# Fitting a nanobody to an acidic face of a Menderavirus phage protein

The site on this Menderavirus phage protein posed a problem of balance. Its largely helical surface was crowded with aspartates and glutamates, with nonpolar side chains scattered between them. A binder had to cover the greasy patches without stripping water from charges it could not pair.

Target sequence: MFKISQDSLDELQYKVAIAIDEPDLQESYGVTEDDLLSFEHKLDRDQREFMMNEKEFQFTYGELSNSLDQNYDNWKLSGCTDSKKFYQKLKRTINDLEKYGEEHGYEKGE

Starting nanobody: QVQLVESGGGLVQPGRSLRLSCAASGYTRELYYVAWYRQAPGKQRELVASIVGKRRIEYADSVKGRFTISRDNGKNTVYLQMNSLKPEDTAVYYCNVYYPRYWGQGTQVTVSS

Co-folded model of the target and the binder:
């Protein structure tokens, strides 16, 4: 079971929802719309633990890494306390994803 | 086609309140990102408040405790309740949903001292 913070789950739900409507993003991760709809359905159970297959893992790692970088920049430019807190949660989530990928023998995709 | 229409701006005295609305039309899926940004003359556009996913809410430090973002899923509408307004809150306020690619036209808020 992968365990995730509520704030990171909220971000992942957002990232999946965008990608369902973005064929170029789908292609870059080697996922189909149906893969993402299945993942969205899993995440909409709103449980903070779930299993991921390798495509779901690669998508999650890639998109939350992008969110991490963006929130780091937002925090450093604005000093915003909420952006700092979210960056810290994302960093923990990324570390946990790296462990999950190692335990399952998954590639990060990049 | 997605269209965002902001309303509720105006001229108010310091310490007063305003409620901004953003009506989203053309959406066929749930809104997993809704936000308000503002831009004052000569300044960059800045995030004021956002709701991400089902429940993650963020505020700029300058508005925390005074502003409240909310959403009415039944009306496909996003709100910004702005209390204890200050002259520094004077700006054009923009609704943003989805990616940054979907912006409203903006509504002017002026707080005159």
């Amino acid at each position: 079971m992968f365990k995730i913070s509520q704030d990171s789950l909220d971000e992942l739900q957002y990232k999946v929802a965008i990608a369902i409507d973005e064929p170029d993003l789908q292609e870059s991760y080697g996922v189909t719309e149906d893969d993402l709809l299945s993942f969205e359905h899993k995440l909409d159970r709103d449980q903070r633990e779930f299993m991921m297959n390798e495509k779901e893992f690669q998508f999650t790692y890639g998109e939350l890494s992008n969110s991490l970088d963006q929130n780091y920049d937002n925090w450093k430019l604005s000093g915003c306390t909420d952006s700092k807190k979210f960056y810290q949660k994302l960093k923990r989530t990324i570390n946990d994803l790296e462990k999950y990928g190692e335990e399952h023998g998954y590639e990060k995709g990049e | 086609q997605v269209q965002l229409v902001e309303s509720g701006g105006g001229l108010v005295q310091p310490g007063r309140s305003l409620r901004l609305s953003c009506a989203a039309s053309g959406y066929t899926r749930e809104l997993y990102y809704v936000a308000w940004y503002r831009q004052a003359p000569g300044k960059q556009r800045e995030l004021v408040a956002s709701i991400v996913g089902k429940r993650r809410i963020e505020y700029a430090d300058s508005v925390k405790g005074r502003f409240t973002i909310s959403r009415d899923n039944g009306k496909n509408t996003v709100y910004l309740q702005m209390n204890s307004l200050k002259p520094e809150d004077t700006a054009v306020y923009y609704c943003n949903v989805y990616y940054p690619r979907y912006w409203g036209q903006g509504t002017q808020v002026t707080v005159s001292s």

All structures and binding outcomes here came from computation, with nothing measured. Numbering runs sequentially along each chain and follows no antibody scheme. Each mutant was made from, and compared with, the best design so far, called the template.

## Mutant 1

Glu58 to Gln, in CDR2, gave a predicted decline in affinity from the starting template. The glutamate had rested against target Asp82, so removing its charge might have seemed sensible. The mutant could not be placed reliably, however, and no contacts were available to explain the decline.

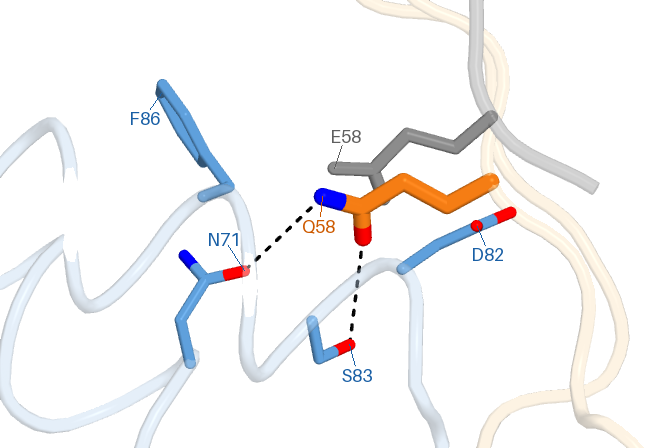
Glu58 to Gln near target Asn71, Asp82, Ser83 and Phe86, with the old side chain gray, the new one orange and target residues blue. Each close-up shows one of several predicted models, with close polar atoms joined by dashes; some don't hold up in repeat predictions, and the text doesn't count them.

## Mutant 2

When Arg56 to Tyr was introduced in CDR2, predicted binding fell sharply. The arginine had formed a salt bridge with target Glu11 and leaned on target Phe86. The mutant's placement was uncertain, but tyrosine cannot supply that positive charge, which probably mattered.

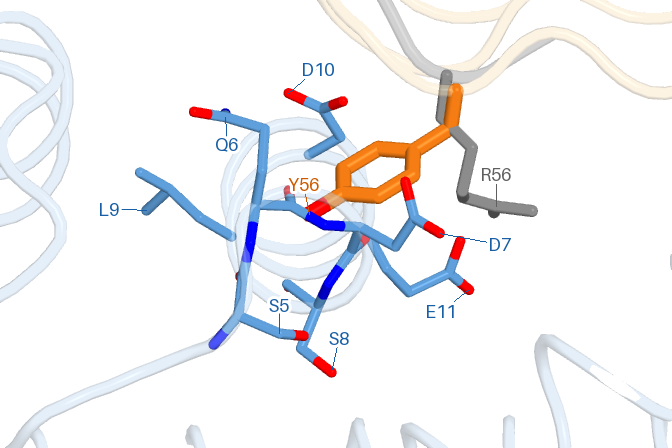
Arg56 to Tyr, laid onto the earlier pose, near target Asp7, Asp10 and Glu11.

## Mutant 3

Introducing Arg29 to Tyr in CDR1 was predicted to lower binding greatly. The arginine had made salt bridges with target Asp21 and Glu40. No dependable complex emerged, perhaps because nothing in this template compensated for their loss.

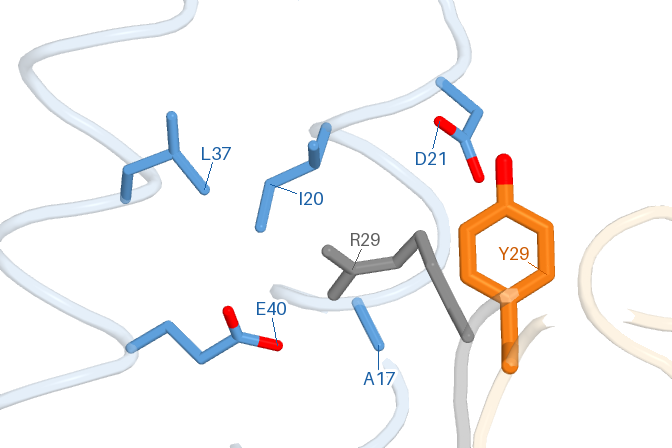
Arg29 to Tyr, laid onto the earlier pose, near target Ile20, Asp21 and Glu40.

## Mutant 4

Relative to the template, Tyr59 to Phe in CDR2 was predicted to bind worse. The tyrosine had only grazed target Cys80 and Asp82, and the mutant had no trustworthy placement, so the cost of removing the hydroxyl went unexplained.

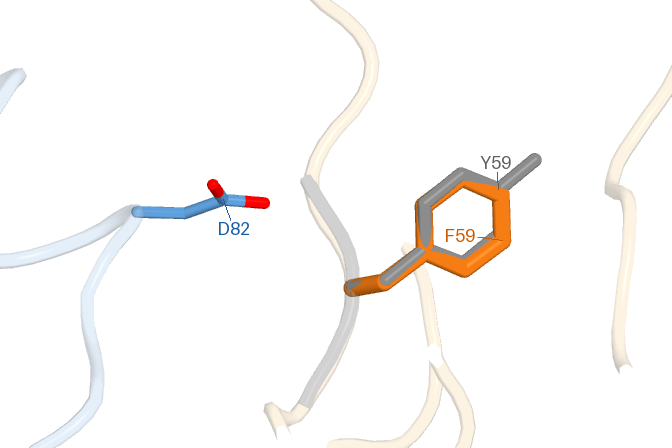
Tyr59 to Phe, laid onto the earlier pose, near target Asp82.

## Mutant 5

Arg29 to Tyr, Glu58 to Gln, Tyr59 to Phe and Val97 to Tyr were together set against the template, and predicted binding proved superior. This mutant became the template.

Tyr29 gave up the salt bridges but still lay against target Asp21. Gln58 hydrogen-bonded to target Asn71 and Ser83, as suits a neutral amide, and the Phe59 backbone bonded to target Asp82. In CDR3, Tyr97 brushed target Ile18, where valine had made no steady contact. Three of these substitutions had fared badly alone, so their effects evidently depended on context. The fourth was never isolated, and none could claim the credit.

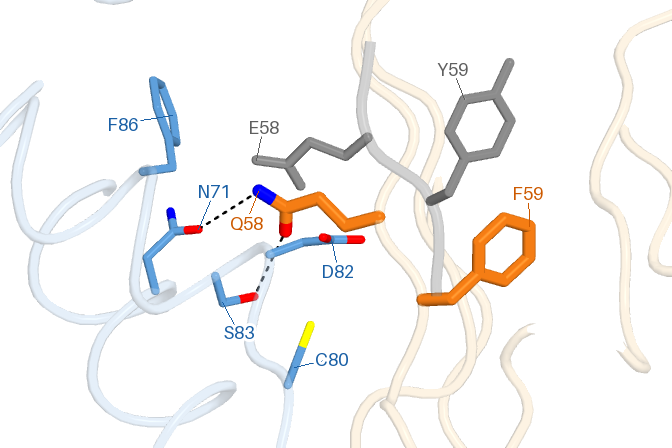
Glu58 to Gln and Tyr59 to Phe near target Asn71, Cys80, Asp82 and Ser83.

## Mutant 6

For Tyr33 to Gln, in CDR1, the prediction was a decline in affinity. Tyrosine had hydrogen-bonded to target Glu11 and Gln70, whereas glutamine bonded to and rested on target Tyr14. The shorter side chain presumably could not reach the original partners.

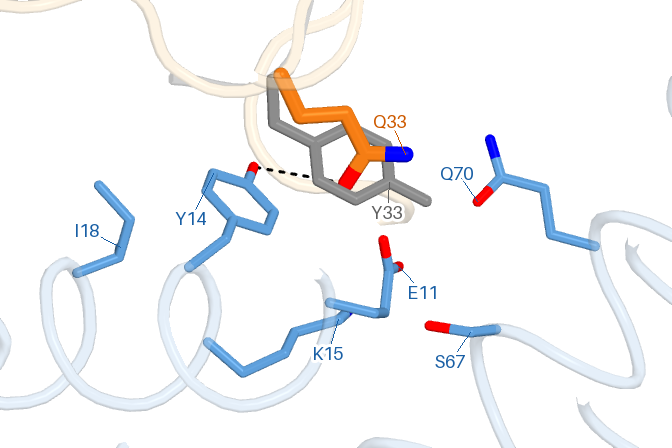
Tyr33 to Gln near target Glu11, Tyr14 and Gln70.

## Mutant 7

When Tyr32 to Lys, Tyr33 to Val, Tyr98 to Val and Arg101 to Tyr were introduced together, predicted binding dropped steeply. Tyr32 had covered target Tyr14, Ala17 and Ile18. Tyr98 had lain against target Lys15, Ile18 and Leu25 and bonded to target Glu63, while Arg101 had also touched that leucine. No reliable complex formed. Losing these rings and Tyr33's hydrogen bonds was a plausible cause, though blame could not be divided.

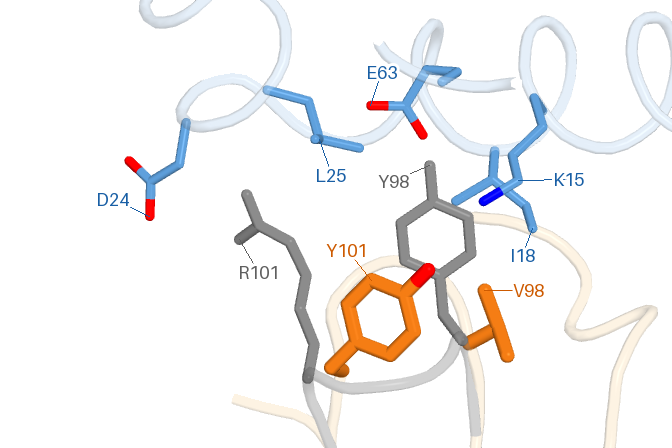
Tyr98 to Val and Arg101 to Tyr, laid onto the earlier pose, near target Lys15, Ile18, Leu25 and Glu63.

## Mutant 8

Introducing Val52 to Leu in CDR2 was predicted to raise binding greatly, and it was carried forward. Valine had touched target Tyr14; leucine kept that contact and reached target Asp10. The binder's Tyr33 also settled against target Tyr14, while its Thr28 and Tyr97 gained hydrogen bonds to target Asp21 and Glu22, respectively. One extra carbon probably improved the fit enough to seat neighbouring loops better.

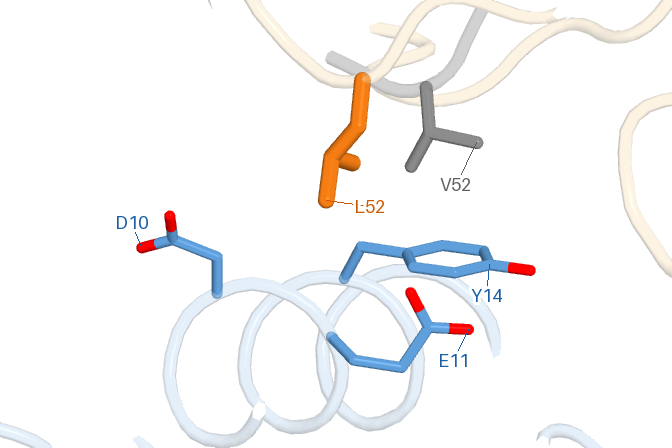
Val52 to Leu near target Asp10, Glu11 and Tyr14.

## Mutant 9

Relative to the template, Gly53 to Gln in CDR2 was predicted to bind better, and it too was kept. Neither residue made steady contact with the target, although the binder's Arg55 now lay against target Arg45. Replacing a flexible glycine may have steadied the loop, but the contacts did not really explain the gain.

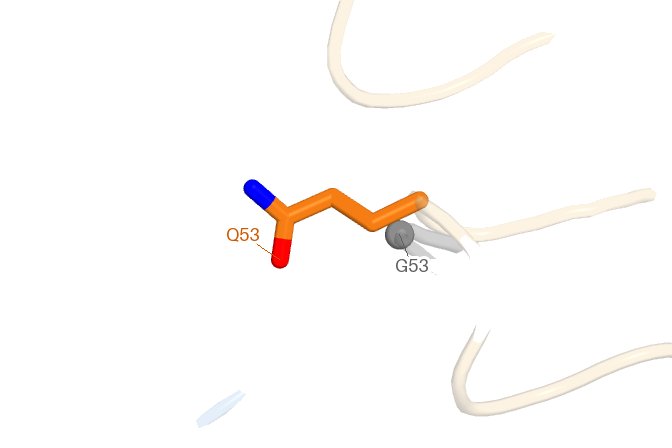
Gly53 to Gln, with no target residue close enough to be drawn.

## Mutant 10

Pro100 to Ser, in CDR3, was compared with the template, and its predicted binding was inferior. Proline had only skimmed target Asn66, and serine made no lasting contact. Nearby, the binder's Tyr99 lost its backbone hydrogen bond to that asparagine, and Tyr98 left target Lys15. Proline's rigidity probably held these neighbours in position.

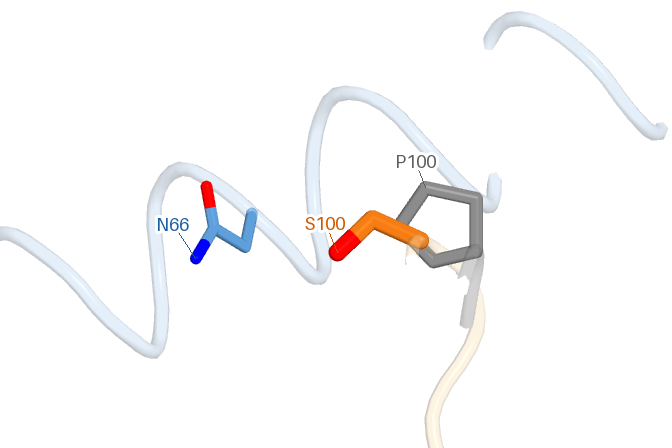
Pro100 to Ser near target Asn66.

## Mutant 11

Tyr33 to Asn, Arg55 to Asp, Arg56 to His and Tyr102 to His together gave a large predicted decline in affinity. Asn33 stayed on target Tyr14 but lost the bond to target Gln70. The arginines' salt bridges to target Asp10 and Glu11 vanished, His102 left target Glu22, and the nanobody shifted. Removing positive charge and adding an acid beside these carboxylates probably hurt, although no substitution was isolated.

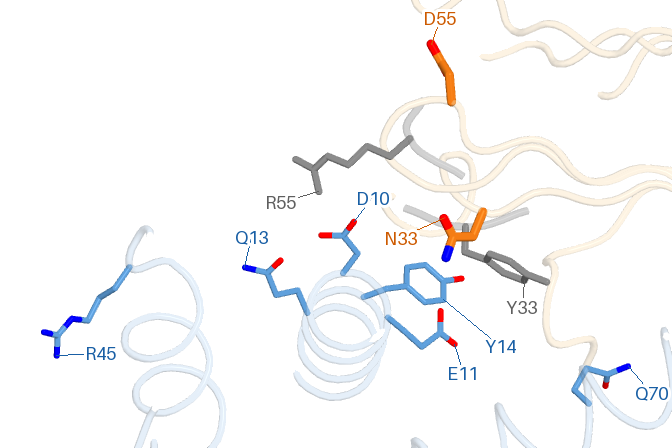
Tyr33 to Asn and Arg55 to Asp near target Asp10, Tyr14, Arg45 and Gln70.

## Mutant 12

When Thr28 to Leu, Tyr32 to Pro, Tyr33 to Phe and Tyr98 to Phe were introduced together, predicted binding declined. Each removed a hydroxyl. Positions 28, 33 and 98 lost their hydrogen bonds to target Asp21, Gln70 and Glu63, respectively, while Pro32 kept target Tyr14 and exchanged Ala17 for Ile18. Both phenylalanines stayed in contact, suggesting that nonpolar packing alone did not replace the polar interactions.

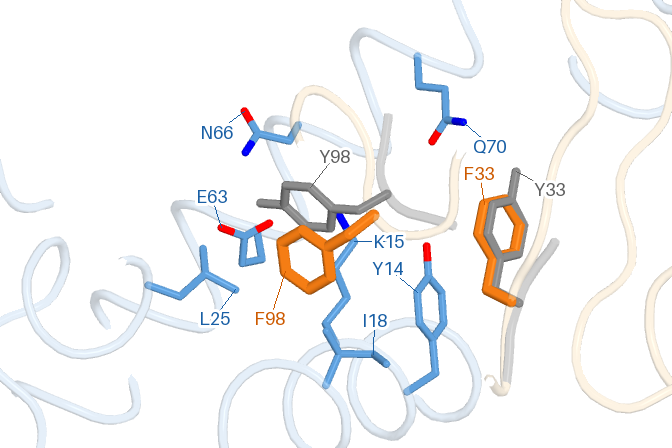
Tyr98 to Phe and Tyr33 to Phe near target Tyr14, Leu25, Glu63 and Gln70.

## Mutant 13

Introducing Leu52 to Tyr was predicted to lower binding. Leucine had fitted against target Asp10 and Tyr14, but tyrosine merely grazed target Gln70. With valine also poorer, the position seemed to need a particular size and shape, and the ring was probably too bulky.

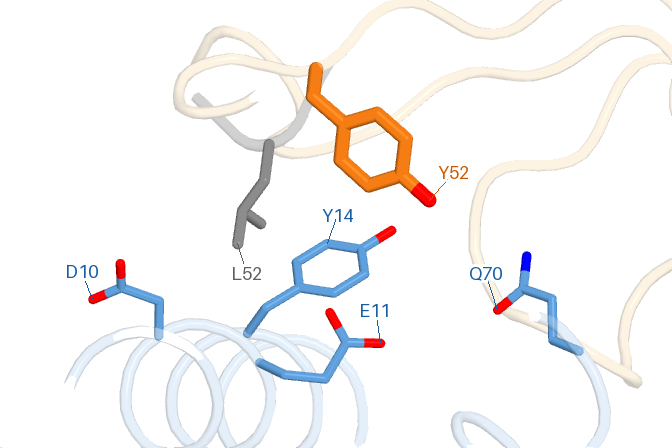
Leu52 to Tyr near target Asp10, Tyr14 and Gln70.

## Mutant 14

Relative to the template, the combination of Tyr29 to Phe, Arg56 to Leu, Tyr98 to Phe and Tyr102 to Leu was predicted to bind far worse. Tyr29 had rested on target Ile20, and Tyr102 on target Glu22. The mutant could not be placed with confidence. Its new side chains could not bond to target Glu11 or Glu63 as Arg56 and Tyr98 had, a likely but unproven cause.

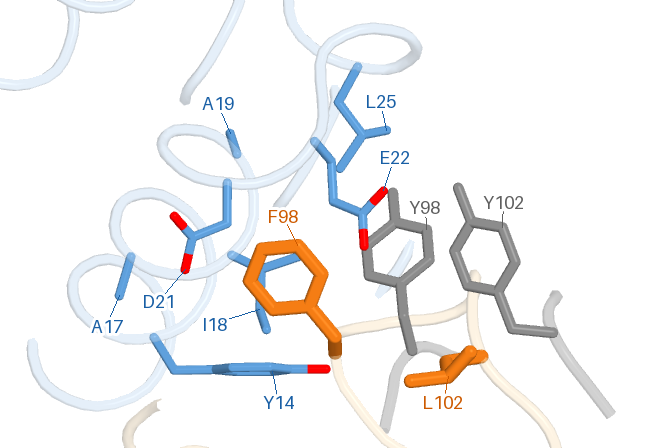
Tyr98 to Phe and Tyr102 to Leu, laid onto the earlier pose, near target Ile18, Glu22 and Leu25.

## Mutant 15

Tyr33 to Val was set against the template, and its predicted binding was far inferior. Valine still touched target Tyr14 but could not bond to target Gln70, and the binder's Tyr99 lost its backbone bond to target Asn66. Every replacement at position 33 had lost the Gln70 bond, suggesting that tyrosine's reach and hydroxyl both mattered.

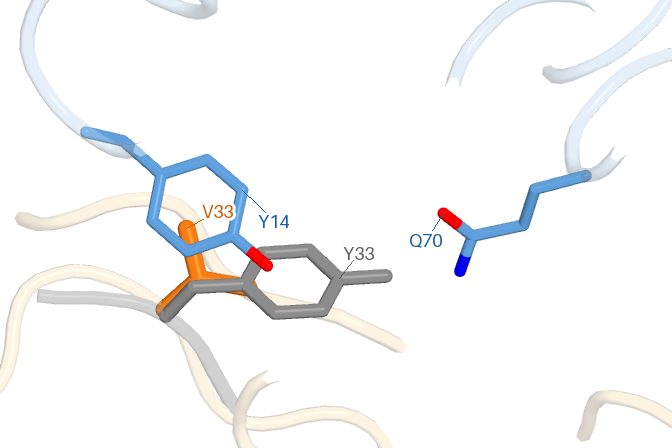
Tyr33 to Val near target Tyr14 and Gln70.

## Mutant 16

For Tyr32 to Phe, in CDR1, predicted affinity showed no real departure from the template, which was retained. Both rings covered target Tyr14 and Ala17, so this hydroxyl appeared dispensable.

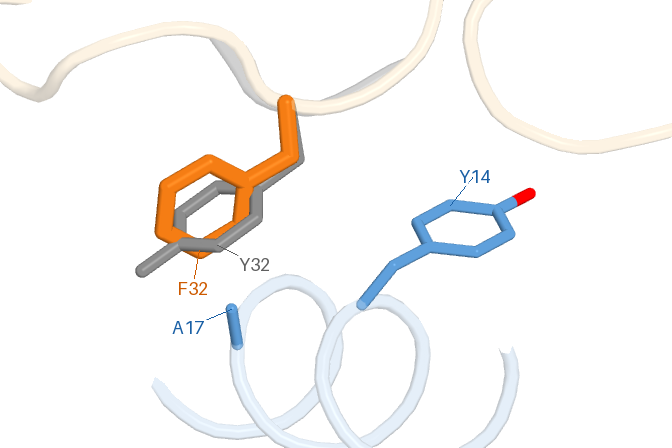
Tyr32 to Phe near target Tyr14 and Ala17.

## Mutant 17

When Tyr29 to His was introduced, predicted binding held steady and the template stood. The smaller ring still lay against target Ile20. The binder's Arg55 parted from target Arg45 at no apparent cost, arguing against that contact as the source of the gain with Gln53.

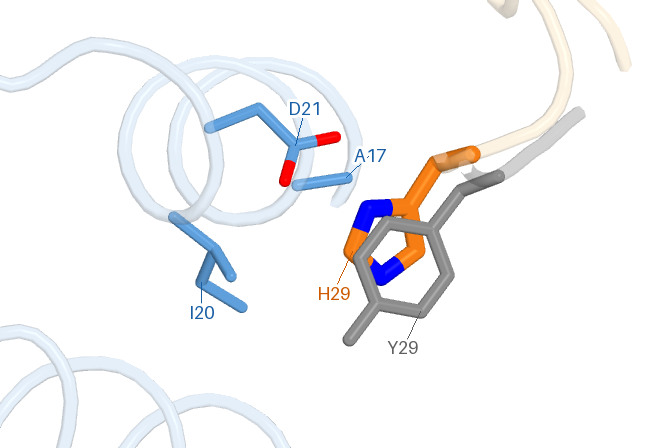
Tyr29 to His near target Ala17, Ile20 and Asp21.

## Mutant 18

Introducing Tyr98 to Glu in CDR3 was predicted to lower binding greatly. Tyrosine had lain against target Lys15, Leu25 and Glu63, hydrogen-bonding to the last. Glutamate lost these contacts and sat near the like charge of target Glu22. The binder's Tyr97 and Tyr99 also lost hydrogen bonds, so repulsion and lost packing probably unsettled the loop.

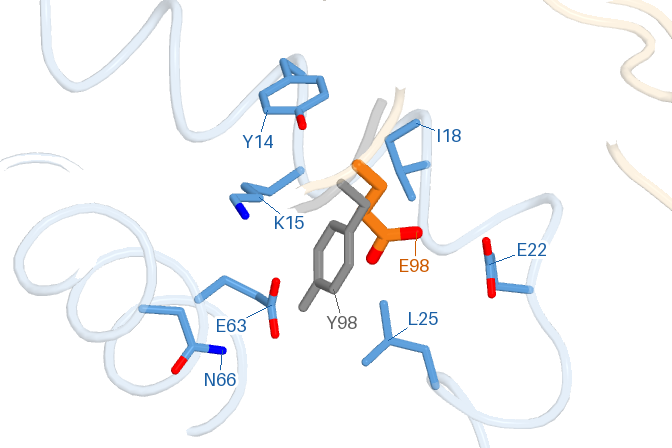
Tyr98 to Glu near target Lys15, Glu22, Leu25 and Glu63.

## What the target wanted

The best design was mutant 9, carrying Arg29 to Tyr, Val52 to Leu, Gly53 to Gln, Glu58 to Gln, Tyr59 to Phe and Val97 to Tyr. Its interface was modelled with confidence, and it was predicted to bind far better than the starting nanobody.

Final sequence: QVQLVESGGGLVQPGRSLRLSCAASGYTYELYYVAWYRQAPGKQRELVASILQKRRIQFADSVKGRFTISRDNGKNTVYLQMNSLKPEDTAVYYCNYYYPRYWGQGTQVTVSS

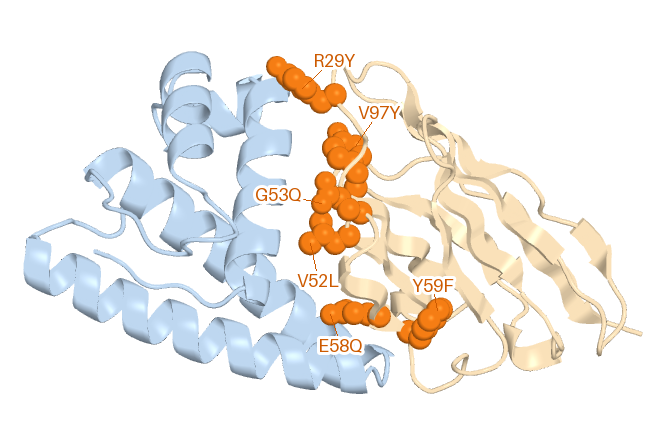
The whole final complex, with the target pale blue, the binder pale orange and side chains that differ from the start as orange spheres.

The predictions favored a snug cover over target Tyr14: leucine at binder position 52, tyrosine at 33 reaching to target Gln70, and either tyrosine or phenylalanine at 32. In CDR3 they favored Tyr98, combining packing with a bond to target Glu63, and proline at 100. Position 29 accepted tyrosine or histidine, and glutamine outperformed glycine at 53 for unclear reasons.

They also favored positive charge facing the target's acids, with Arg56 at Glu11 and, on less direct evidence, Arg55 at Asp10. Tyr29, Gln58, Phe59 and Tyr97 were supported only as a set. The framework's Tyr37, Leu47, Asp61 and Lys64 contacted the target between Gln70 and Asp82, but were never varied.

The changes to avoid were an acid at position 98, a shorter side chain at 33, a bulky ring at 52, and wholesale removal of the hydroxyls and charges that paired with this polar surface.